How does an antibody grip a surface where greasy side chains sit right beside charges of both signs? That is the problem at this site on the putative HNH nuclease YajD: covering the nonpolar parts also takes water away from polar groups, which then need new partners. Every structure here, and every gain, loss or tie, is a computational estimate rather than a measurement.

Our target: MLEHTAEAKKFYKSRAWQKCRATYIQSVFGLCERCSEPGKIVHHKKYINAQNVNDPYITLNHDNLELLCQDCHNKEHFEKYSPLREGFKFDDKGNLVEV

Our starting antibody Fv: VH: QVQLVQSGAEVKKPGASVKVSCKASGYTIAAHFMNWMRQAPGQGLEWMGWILPLNDLITYADKFQGRVTFTLDTSISTAYMELSRLRSDDTAVYYCARTRKGPLVLAYWGQGTLVTVSS VL: DVVMTQSPLSLPVTLGQPASISCRSSQSLLDSEGKQLLHWYLQKPGQSPQLLIYLASNRLSGVPDRFSGSGSGTDFTLKISRVEAEDVGVYYCMQNLGERFTFGQGTKLEIK

The two are predicted to dock like this:
């Protein structure tokens, strides 16, 4: 989430990224690396931000990538920003309540 | 499964060039950064730069800029480091190395290639 | 470039005794995600460097638990709780905060 600045958005549209992403997906056979369902999102393990967006060792390095399905990707981001990390949970109606 | 196997030792005269090879197996060489380091006798490790062939990207450490060239032959999965205008203080063991997934640390190293520059 | 300074440069140790190696960087090695981008290598005689500790404190699989890393920011330490004969070699700290890697000068550990 925090790595999706205007600079990061330009990077994700670049031909360099599109080539890197396509090659990476091929190298992992198009499968989510956590659950083996069809992959959807190539995720940077070290997140892209304004300070590193022009550093290809971070942005274009297959060793910094992971292919995830939508569910696994949502779980990764949900856990980082979820109020459940702060002692809250959702009830049956979707309301946030204290644990 | 990742292996890096380097070419054998070389003896060169001052002013010559040397080309060290690094044959990769267990991964697709063009899609990964290949780093080069060297180590003079009794000295520490010195980073020389890296190449990413897929994107035609290269970075040379400032000390070697103008004398070093990194290339790749994908058909034989082999990276090359060429150092020109050799001097006696270029005598060193030269290493290729690759990062491991995750922390981006140099974890896969070739066995090293001794280059001796003597008159 | 980030300068890495190790001490001591020579470390004679009696078998079974502890050893401690210091590494100092010219700038903080903390990244934007809170990781300490400092790593430790051992180069045994006649061998390539091998990774021991990554991200300051994480032992690579197969590295004995007598090795431990600690520190943050600019000051880092590698400790060996009980030195064994197989620990002989040169220890390097290395930083990868940017794409330009630098190593410390090395610490030669010897059995006295």
């Amino acid at each position: 989430m925090l790595e999706h600045t205007a600079e990061a958005k330009k990077f994700y549209k670049s031909r360099a990224w599109q080539k890197c992403r396509a090659t990476y997906i091929q190298s992992v056979f198009g499968l989510c690396e956590r659950c083996s369902e069809p992959g959807k999102i190539v995720h940077h393990k070290k997140y892209i931000n304004a300070q590193n967006v022009n550093d290809p060792y971070i942005t274009l390095n297959h060793d910094n990538l992971e292919l995830l399905c939508q569910d696994c990707h949502n779980k990764e981001h949900f856990e980082k920003y979820s109020p459940l990390r702060e002692g809250f949970k959702f009830d049956d109606k979707g309301n946030l309540v204290e644990v | 499964q990742v292996q890096l196997v380097q070419s054998g030792a070389e003896v060169k005269k001052p002013g010559a060039s040397v080309k060290v090879s690094c044959k990769a197996s267990g991964y697709t060489i063009a899609a990964h950064f290949m780093n080069w380091m060297r180590q003079a006798p009794g000295q520490g490790l010195e980073w020389m730069g890296w190449i990413l062939p897929l994107n035609d990207l290269i970075t040379y450490a400032d000390k070697f800029q103008g004398r070093v060239t990194f290339t790749l032959d994908t058909s034989i999965s082999t990276a090359y480091m060429e150092l020109s205008r050799l001097r006696s203080d270029d005598t060193a063991v030269y290493y290729c190395a690759r990062t491991r997934k995750g922390p981006l640390v140099l974890a896969y190293w070739g066995q090293g290639t001794l280059v001796t520059v003597s008159s | 470039d980030v300068v890495m300074t190790q001490s001591p440069l020579s470390l004679p140790v009696t078998l079974g005794q502890p050893a401690s190696i210091s590494c100092r960087s010219s700038q903080s090695l903390l990244d934007s995600e809170g990781k300490q981008l400092l790593h430790w290598y051992l180069q045994k005689p006649g061998q390539s460097p091998q990774l021991l500790i990554y991200l300051a404190s994480n032992r690579l699989s197969g590295v004995p638990d007598r090795f431990s890393g600690s520190g943050s920011g600019t000051d880092f330490t590698l400790k060996i709780s009980r030195v064994e004969a197989e620990d002989v070699g040169v220890y390097y700290c290395m930083q990868n905060l940017g794409e330009r890697f630098t190593f410390g000068q090395g610490t030669k550990l010897e059995i006295k």

Binder residues carry H: or L: for the heavy or light chain, and target residues have no prefix. Numbering runs sequentially along each chain.

## Mutant 1: L:101

We begin with F to W at position L:101, where the phenylalanine rests against Y57. In this variant, the binder's predicted hold on the target is far weaker. No reliable pose emerges, so we can only suspect that the larger ring does not fit.

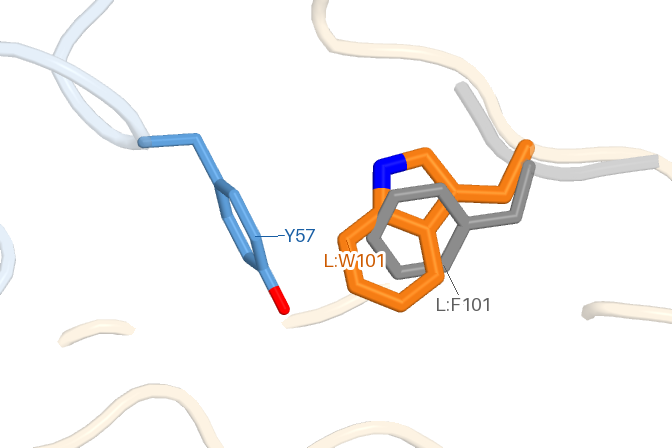
F to W at L:101 near Y57, overlaid on the earlier pose, with the old side chain gray, the new one orange and the target blue. These views use one predicted model apiece and draw its polar contacts as dashes; the text counts only contacts that most of the models share.

## Mutant 2: H:100

Next is R to F at position H:100, an arginine that only grazes D63. This binder is a far weaker predicted hit than the start. It cannot be placed with confidence, and so faint an original contact does not explain the loss.

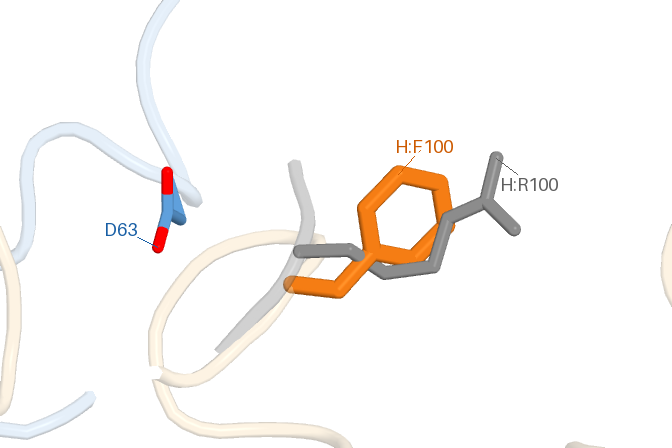
R to F at H:100 near D63, overlaid on the earlier pose.

## Mutant 3: H:101, H:102, H:104

Now we change K to H at position H:101, G to N at H:102 and L to Y at H:104. The lysine forms a salt bridge with E33, lies against D63, and hydrogen-bonds to Y24 and the L65 backbone. The glycine bonds to D63, backbone to backbone, and the leucine covers D63 and N64.

The computed outcome is a large loss of binding, with no dependable pose. This loop may need a close fit, but we cannot single out an edit.

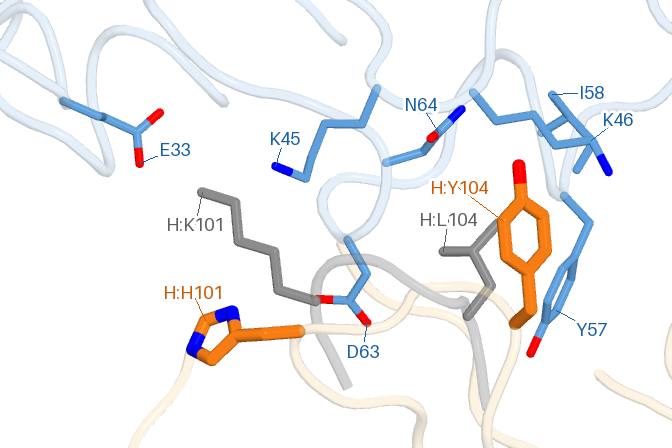
K to H at H:101 and L to Y at H:104 near E33, D63 and N64, overlaid on the earlier pose.

## Mutant 4: L:99

Take E to S at position L:99, a glutamate close to D55. Incorporating this edit is predicted to boost affinity. The serine settles against Y57, and removing a negative charge beside another probably relieves repulsion. We carry it forward.

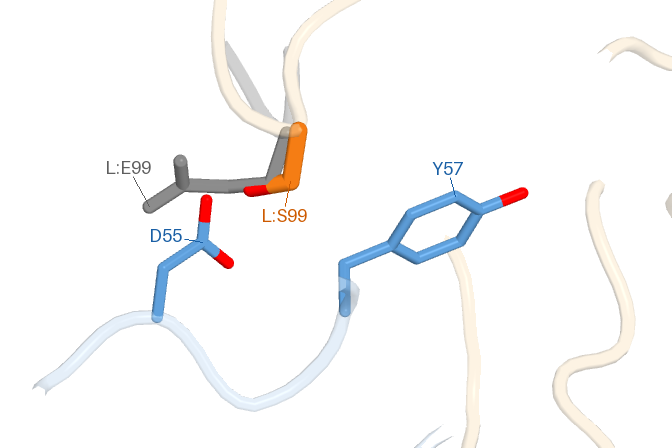
E to S at L:99, with D55 and Y57.

## Mutant 5: H:99

Consider T to P at position H:99. The threonine touches Y57 and D63 and hydrogen-bonds to the latter. With proline, the binder is likely on par with the best design so far, and threonine stays.

Proline still touches D63. Meanwhile H:H32 bonds to D63, L:S99 bonds to D55 and H:L52 meets L60, perhaps offsetting the lost hydroxyl.

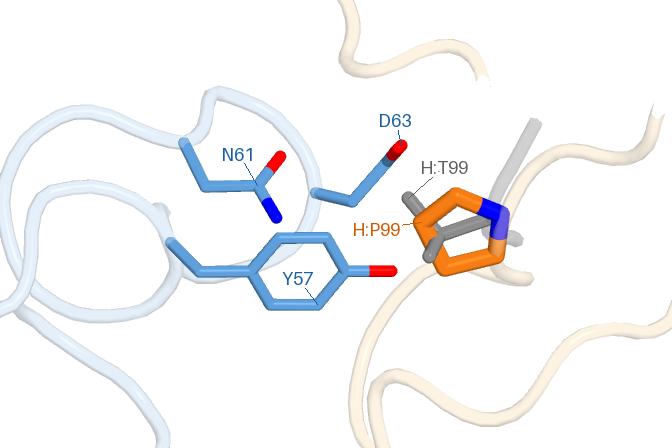
T to P at H:99, with Y57, N61 and D63.

## Mutant 6: H:55, H:57, H:101

Here we combine N to I at position H:55, L to Y at H:57 and K to G at H:101. The asparagine skims A16 and L60, the leucine sits on P56, and the lysine has its network around E33. With these in place, the modelled target is engaged far worse than by the best design so far.

Isoleucine packs against A16 and L60, and tyrosine against P56 and L60. But the lysine's bonds vanish, as does the H:G102 backbone bond to D63, and that plausibly outweighs the added packing.

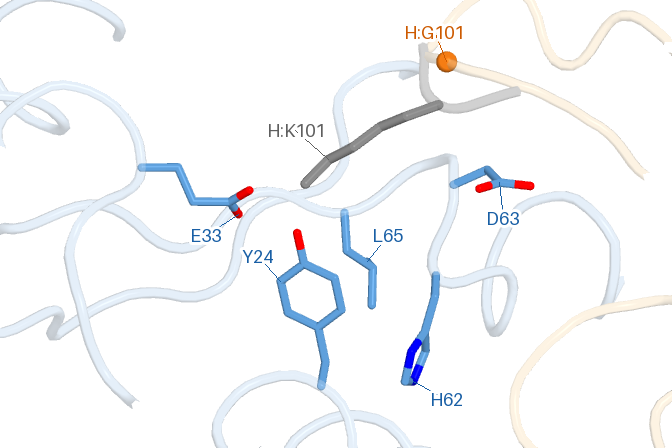
K to G at H:101, with Y24, E33, D63 and L65.

## Mutant 7: H:50, H:55, H:101

This time it is W to V at position H:50, N to Q at H:55 and K to R at H:101. The tryptophan covers P56 and Y57; the asparagine and lysine sit as before. In this variant, the computed hold is weaker.

Arginine reproduces the lysine's contacts, and glutamine meets L60 and bonds to the A16 backbone. Valine hardly reaches Y57, making the missing tryptophan our leading suspect, though it is not tested alone.

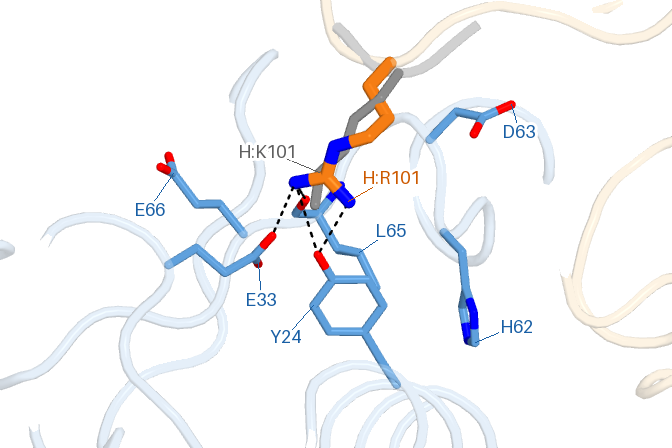
K to R at H:101, with Y24, E33, D63 and L65.

## Mutant 8: H:31, H:33, H:104

We try A to Q at position H:31, F to M at H:33 and L to R at H:104. The alanine brushes T23 and H62, the phenylalanine lies across P56, Y57 and N61, and the leucine covers D63 and N64.

This binder is a far weaker predicted hit than the best design so far. Lost hydrophobic packing could be responsible, but we have no trustworthy pose to check.

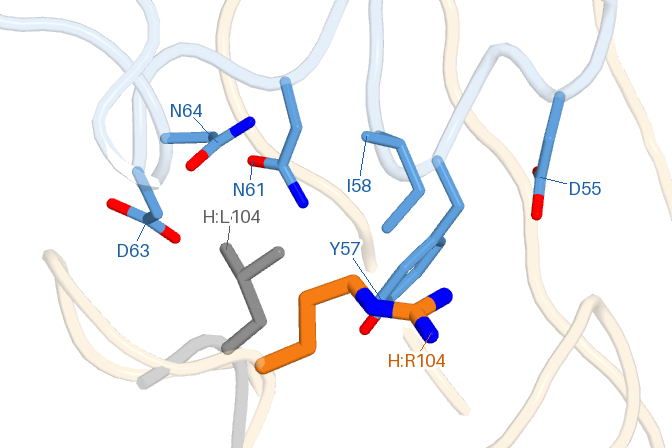
L to R at H:104 near D63 and N64, overlaid on the earlier pose.

## Mutant 9: H:55, H:100, H:102

Next come N to F at position H:55, R to K at H:100 and G to S at H:102. The asparagine skims A16 and L60, the arginine grazes D63, and the glycine bonds to the D63 backbone. The predicted outcome is a loss of binding.

Phenylalanine spreads over A16, K19, C20 and L60, while H:L54 loses its backbone bond to K19. Lysine still grazes D63. Serine touches K45 but gives up the glycine's bond, so a side chain here may distort the loop.

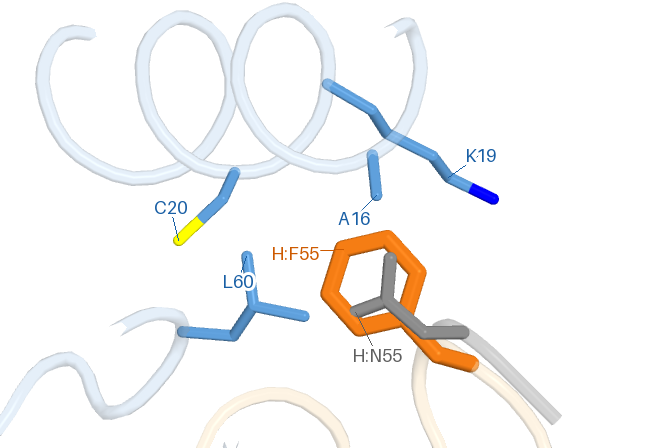
N to F at H:55, with A16, K19, C20 and L60.

## Mutant 10: H:32, H:99, L:33

Now take H to Y at position H:32, T to P at H:99 and E to N at L:33. The histidine lightly touches H62 and D63, the threonine meets Y57 and D63, and the glutamate lies against K46 and bonds to the Y47 backbone. Incorporating these edits is expected to reduce affinity.

Tyrosine presses on H62 and D63, proline on D63, and asparagine bonds to the K45 and Y47 backbones. The salt bridge from L:D31 to K46 disappears, which may contribute, as may the tyrosine's bulk.

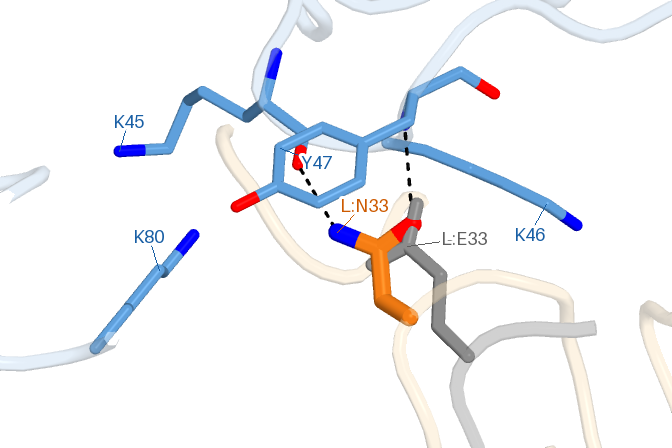
E to N at L:33, with K45, K46 and Y47.

## Mutant 11: H:55, H:99, L:33

What about N to F at position H:55, T to P at H:99 and E to N at L:33? The old residues lie, respectively, by A16 and L60, Y57 and D63, and K46 and Y47. This is likely a better binder than the best design so far, and all three edits go forward.

Phenylalanine covers A16, K19, C20 and L60, proline meets Y57 and D63, and asparagine packs against K46 and Y47 while keeping the backbone bond. Broader packing probably helps. Each edit has appeared in a losing mutant, so a combination's result is no verdict on its members.

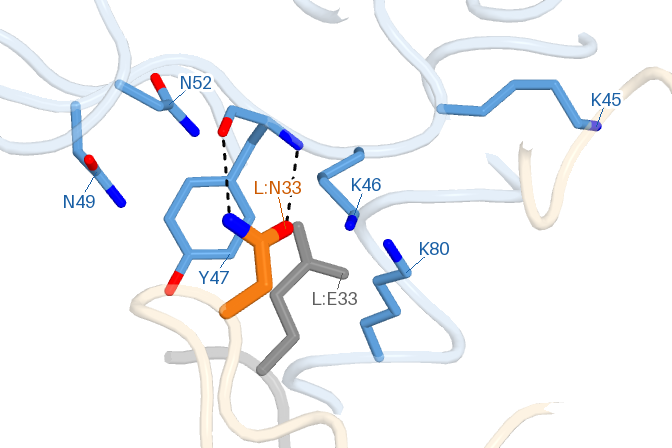
E to N at L:33, with K46, Y47 and N49.

## Mutant 12: H:35

We turn to N to G at position H:35, which at this point just brushes Y57. With glycine in place, the modelled target is engaged far worse.

Glycine makes no lasting contact, H:L54 leaves K19 and T23, and H:P99 leaves D63, although contacts form elsewhere. Such scattered changes suggest that the asparagine supports the surrounding loops.

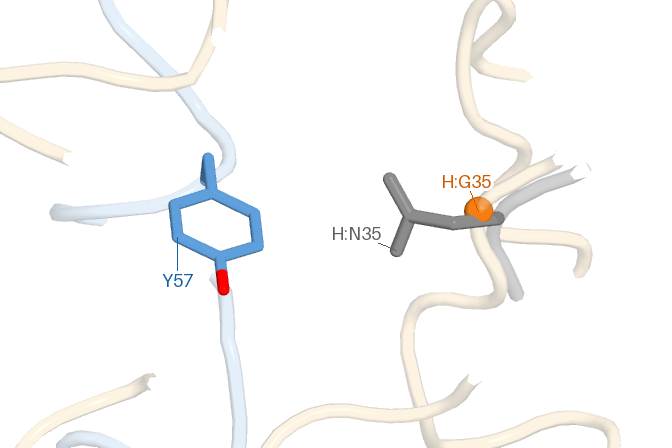
N to G at H:35, with Y57.

## Mutant 13: H:54

Next is L to D at position H:54, where the leucine leans on K19 and T23. In this variant, the predicted hold is weaker. You might expect a salt bridge, but aspartate scarcely reaches K19, so it apparently gives up packing for little in return.

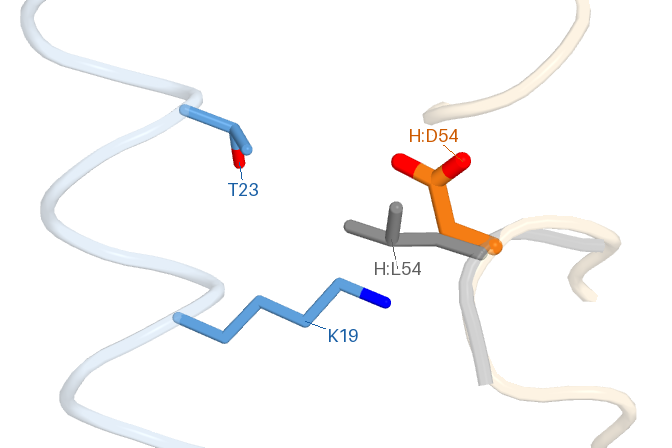
L to D at H:54, with K19 and T23.

## Mutant 14: H:101

Now we change K to V at position H:101 alone, replacing the partner of Y24, E33, D63 and L65. This binder is a weaker computed hit than the best design so far. Valine keeps only the D63 packing, our cleanest evidence that the lysine's long reach and charged tip matter.

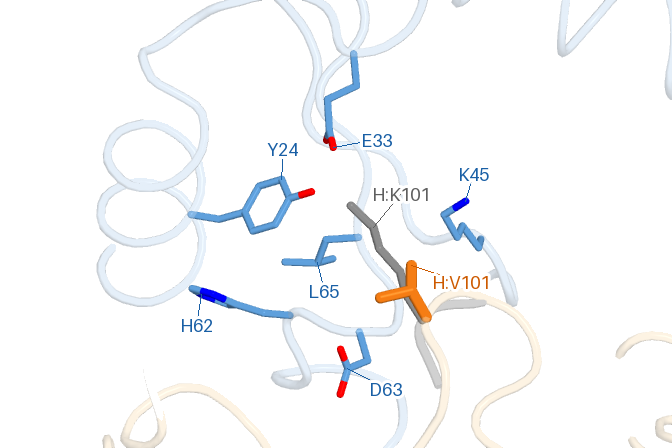
K to V at H:101, with Y24, E33, D63 and L65.

## Mutant 15: H:57, H:101, L:33

Here are L to Y at position H:57, K to H at H:101 and N to F at L:33. The leucine sits on P56, the lysine has its usual partners, and the asparagine holds K46 and Y47. The predicted outcome is a large loss of binding.

Tyrosine adds contact with L60. Histidine keeps the L65 bond but misses Y24 and E33, and phenylalanine packs without bonding to the Y47 backbone. Those abandoned polar partners are a likely cause.

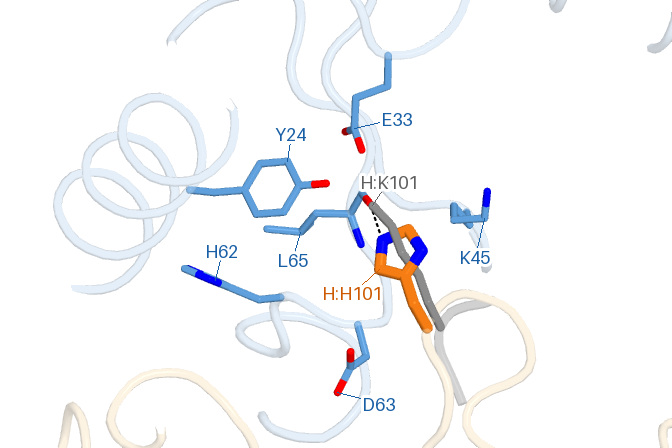
K to H at H:101, with Y24, E33, K45 and L65.

## Mutant 16: H:31

Consider A to S at position H:31, where the alanine now rests on H62. Incorporating serine is expected to leave affinity about the same. It touches H62 too, and its hydroxyl seems to add nothing. Alanine stays.

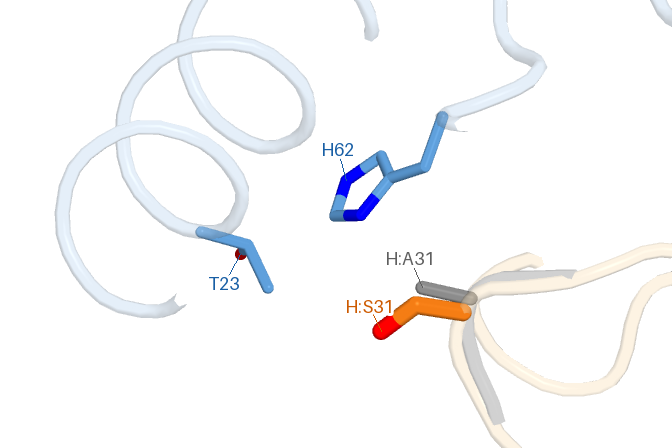
A to S at H:31, with T23 and H62.

## Mutant 17: H:31, H:54, L:35

We combine A to T at position H:31, L to F at H:54 and K to D at L:35. The alanine meets H62, the leucine meets K19 and T23, and the lysine has no stable target contact. This is likely a better binder than the best design so far, and we keep all three.

Threonine stays on H62, phenylalanine only skims K19 and T23, and aspartate forms a salt bridge with K46. The charge reversal is an appealing explanation, but no mutant isolates it.

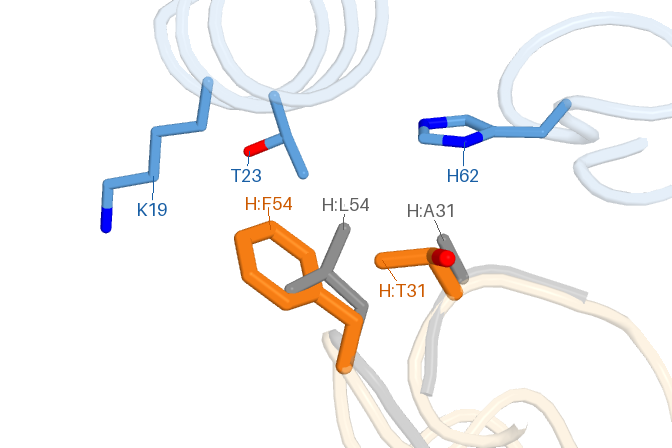
L to F at H:54 and A to T at H:31, with K19, T23 and H62.

## Mutant 18: H:106

Take L to I at position H:106, a leucine in glancing contact with Y57. With isoleucine in place, the modelled target is engaged about as well as before. The contact remains marginal, which probably explains the tie, and leucine stays.

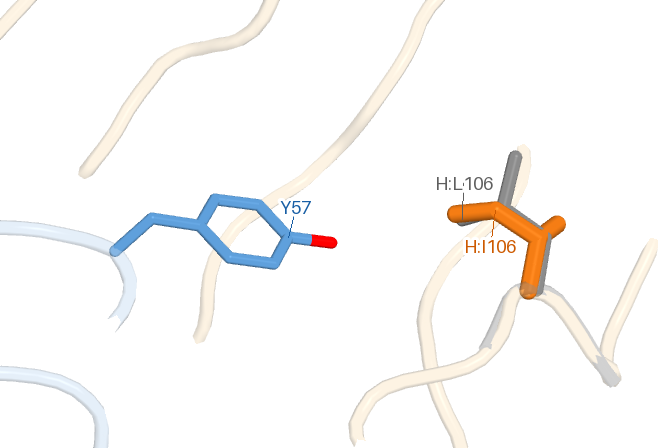
L to I at H:106, with Y57.

## What the predictions favor

The best design overall is mutant 17, which includes the edits of mutants 4 and 11. It is predicted to bind far better than the start, with a confidently modelled interface.

Its sequence: VH: QVQLVQSGAEVKKPGASVKVSCKASGYTIATHFMNWMRQAPGQGLEWMGWILPFFDLITYADKFQGRVTFTLDTSISTAYMELSRLRSDDTAVYYCARPRKGPLVLAYWGQGTLVTVSS VL: DVVMTQSPLSLPVTLGQPASISCRSSQSLLDSNGDQLLHWYLQKPGQSPQLLIYLASNRLSGVPDRFSGSGSGTDFTLKISRVEAEDVGVYYCMQNLGSRFTFGQGTKLEIK

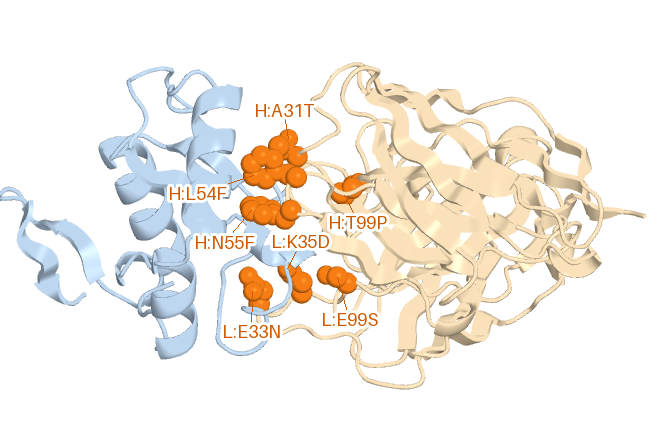
The final complex, with the target pale blue, the binder pale orange and side chains that differ from the start as orange spheres.

So what does this target want? The predictions favor an aromatic cradle for Y57, made of H:F33, H:W50 and L:F101 and supported by H:N35. Around D63, the favored design has a salt bridge from H:R98, a backbone bond from H:G102 and packing from H:P99 and H:L104. Position H:101 needs a long, positive side chain that reaches Y24 and E33.

The predictions also favor a small, neutral residue at L:99, beside D55. With less certainty, because the edits come in groups, they favor phenylalanine at H:55 over A16 and L60, a hydrogen-bonding side chain at L:33 for the Y47 backbone, and acids at L:31 and L:35 facing K46.

They argue against an acid at L:99 or H:54, a larger ring at L:101 and a short side chain at H:101. And be careful with residues that hardly touch the target: a conservative swap at H:106 is tolerated, but glycine at H:35 and phenylalanine at H:100 each carry a large predicted cost.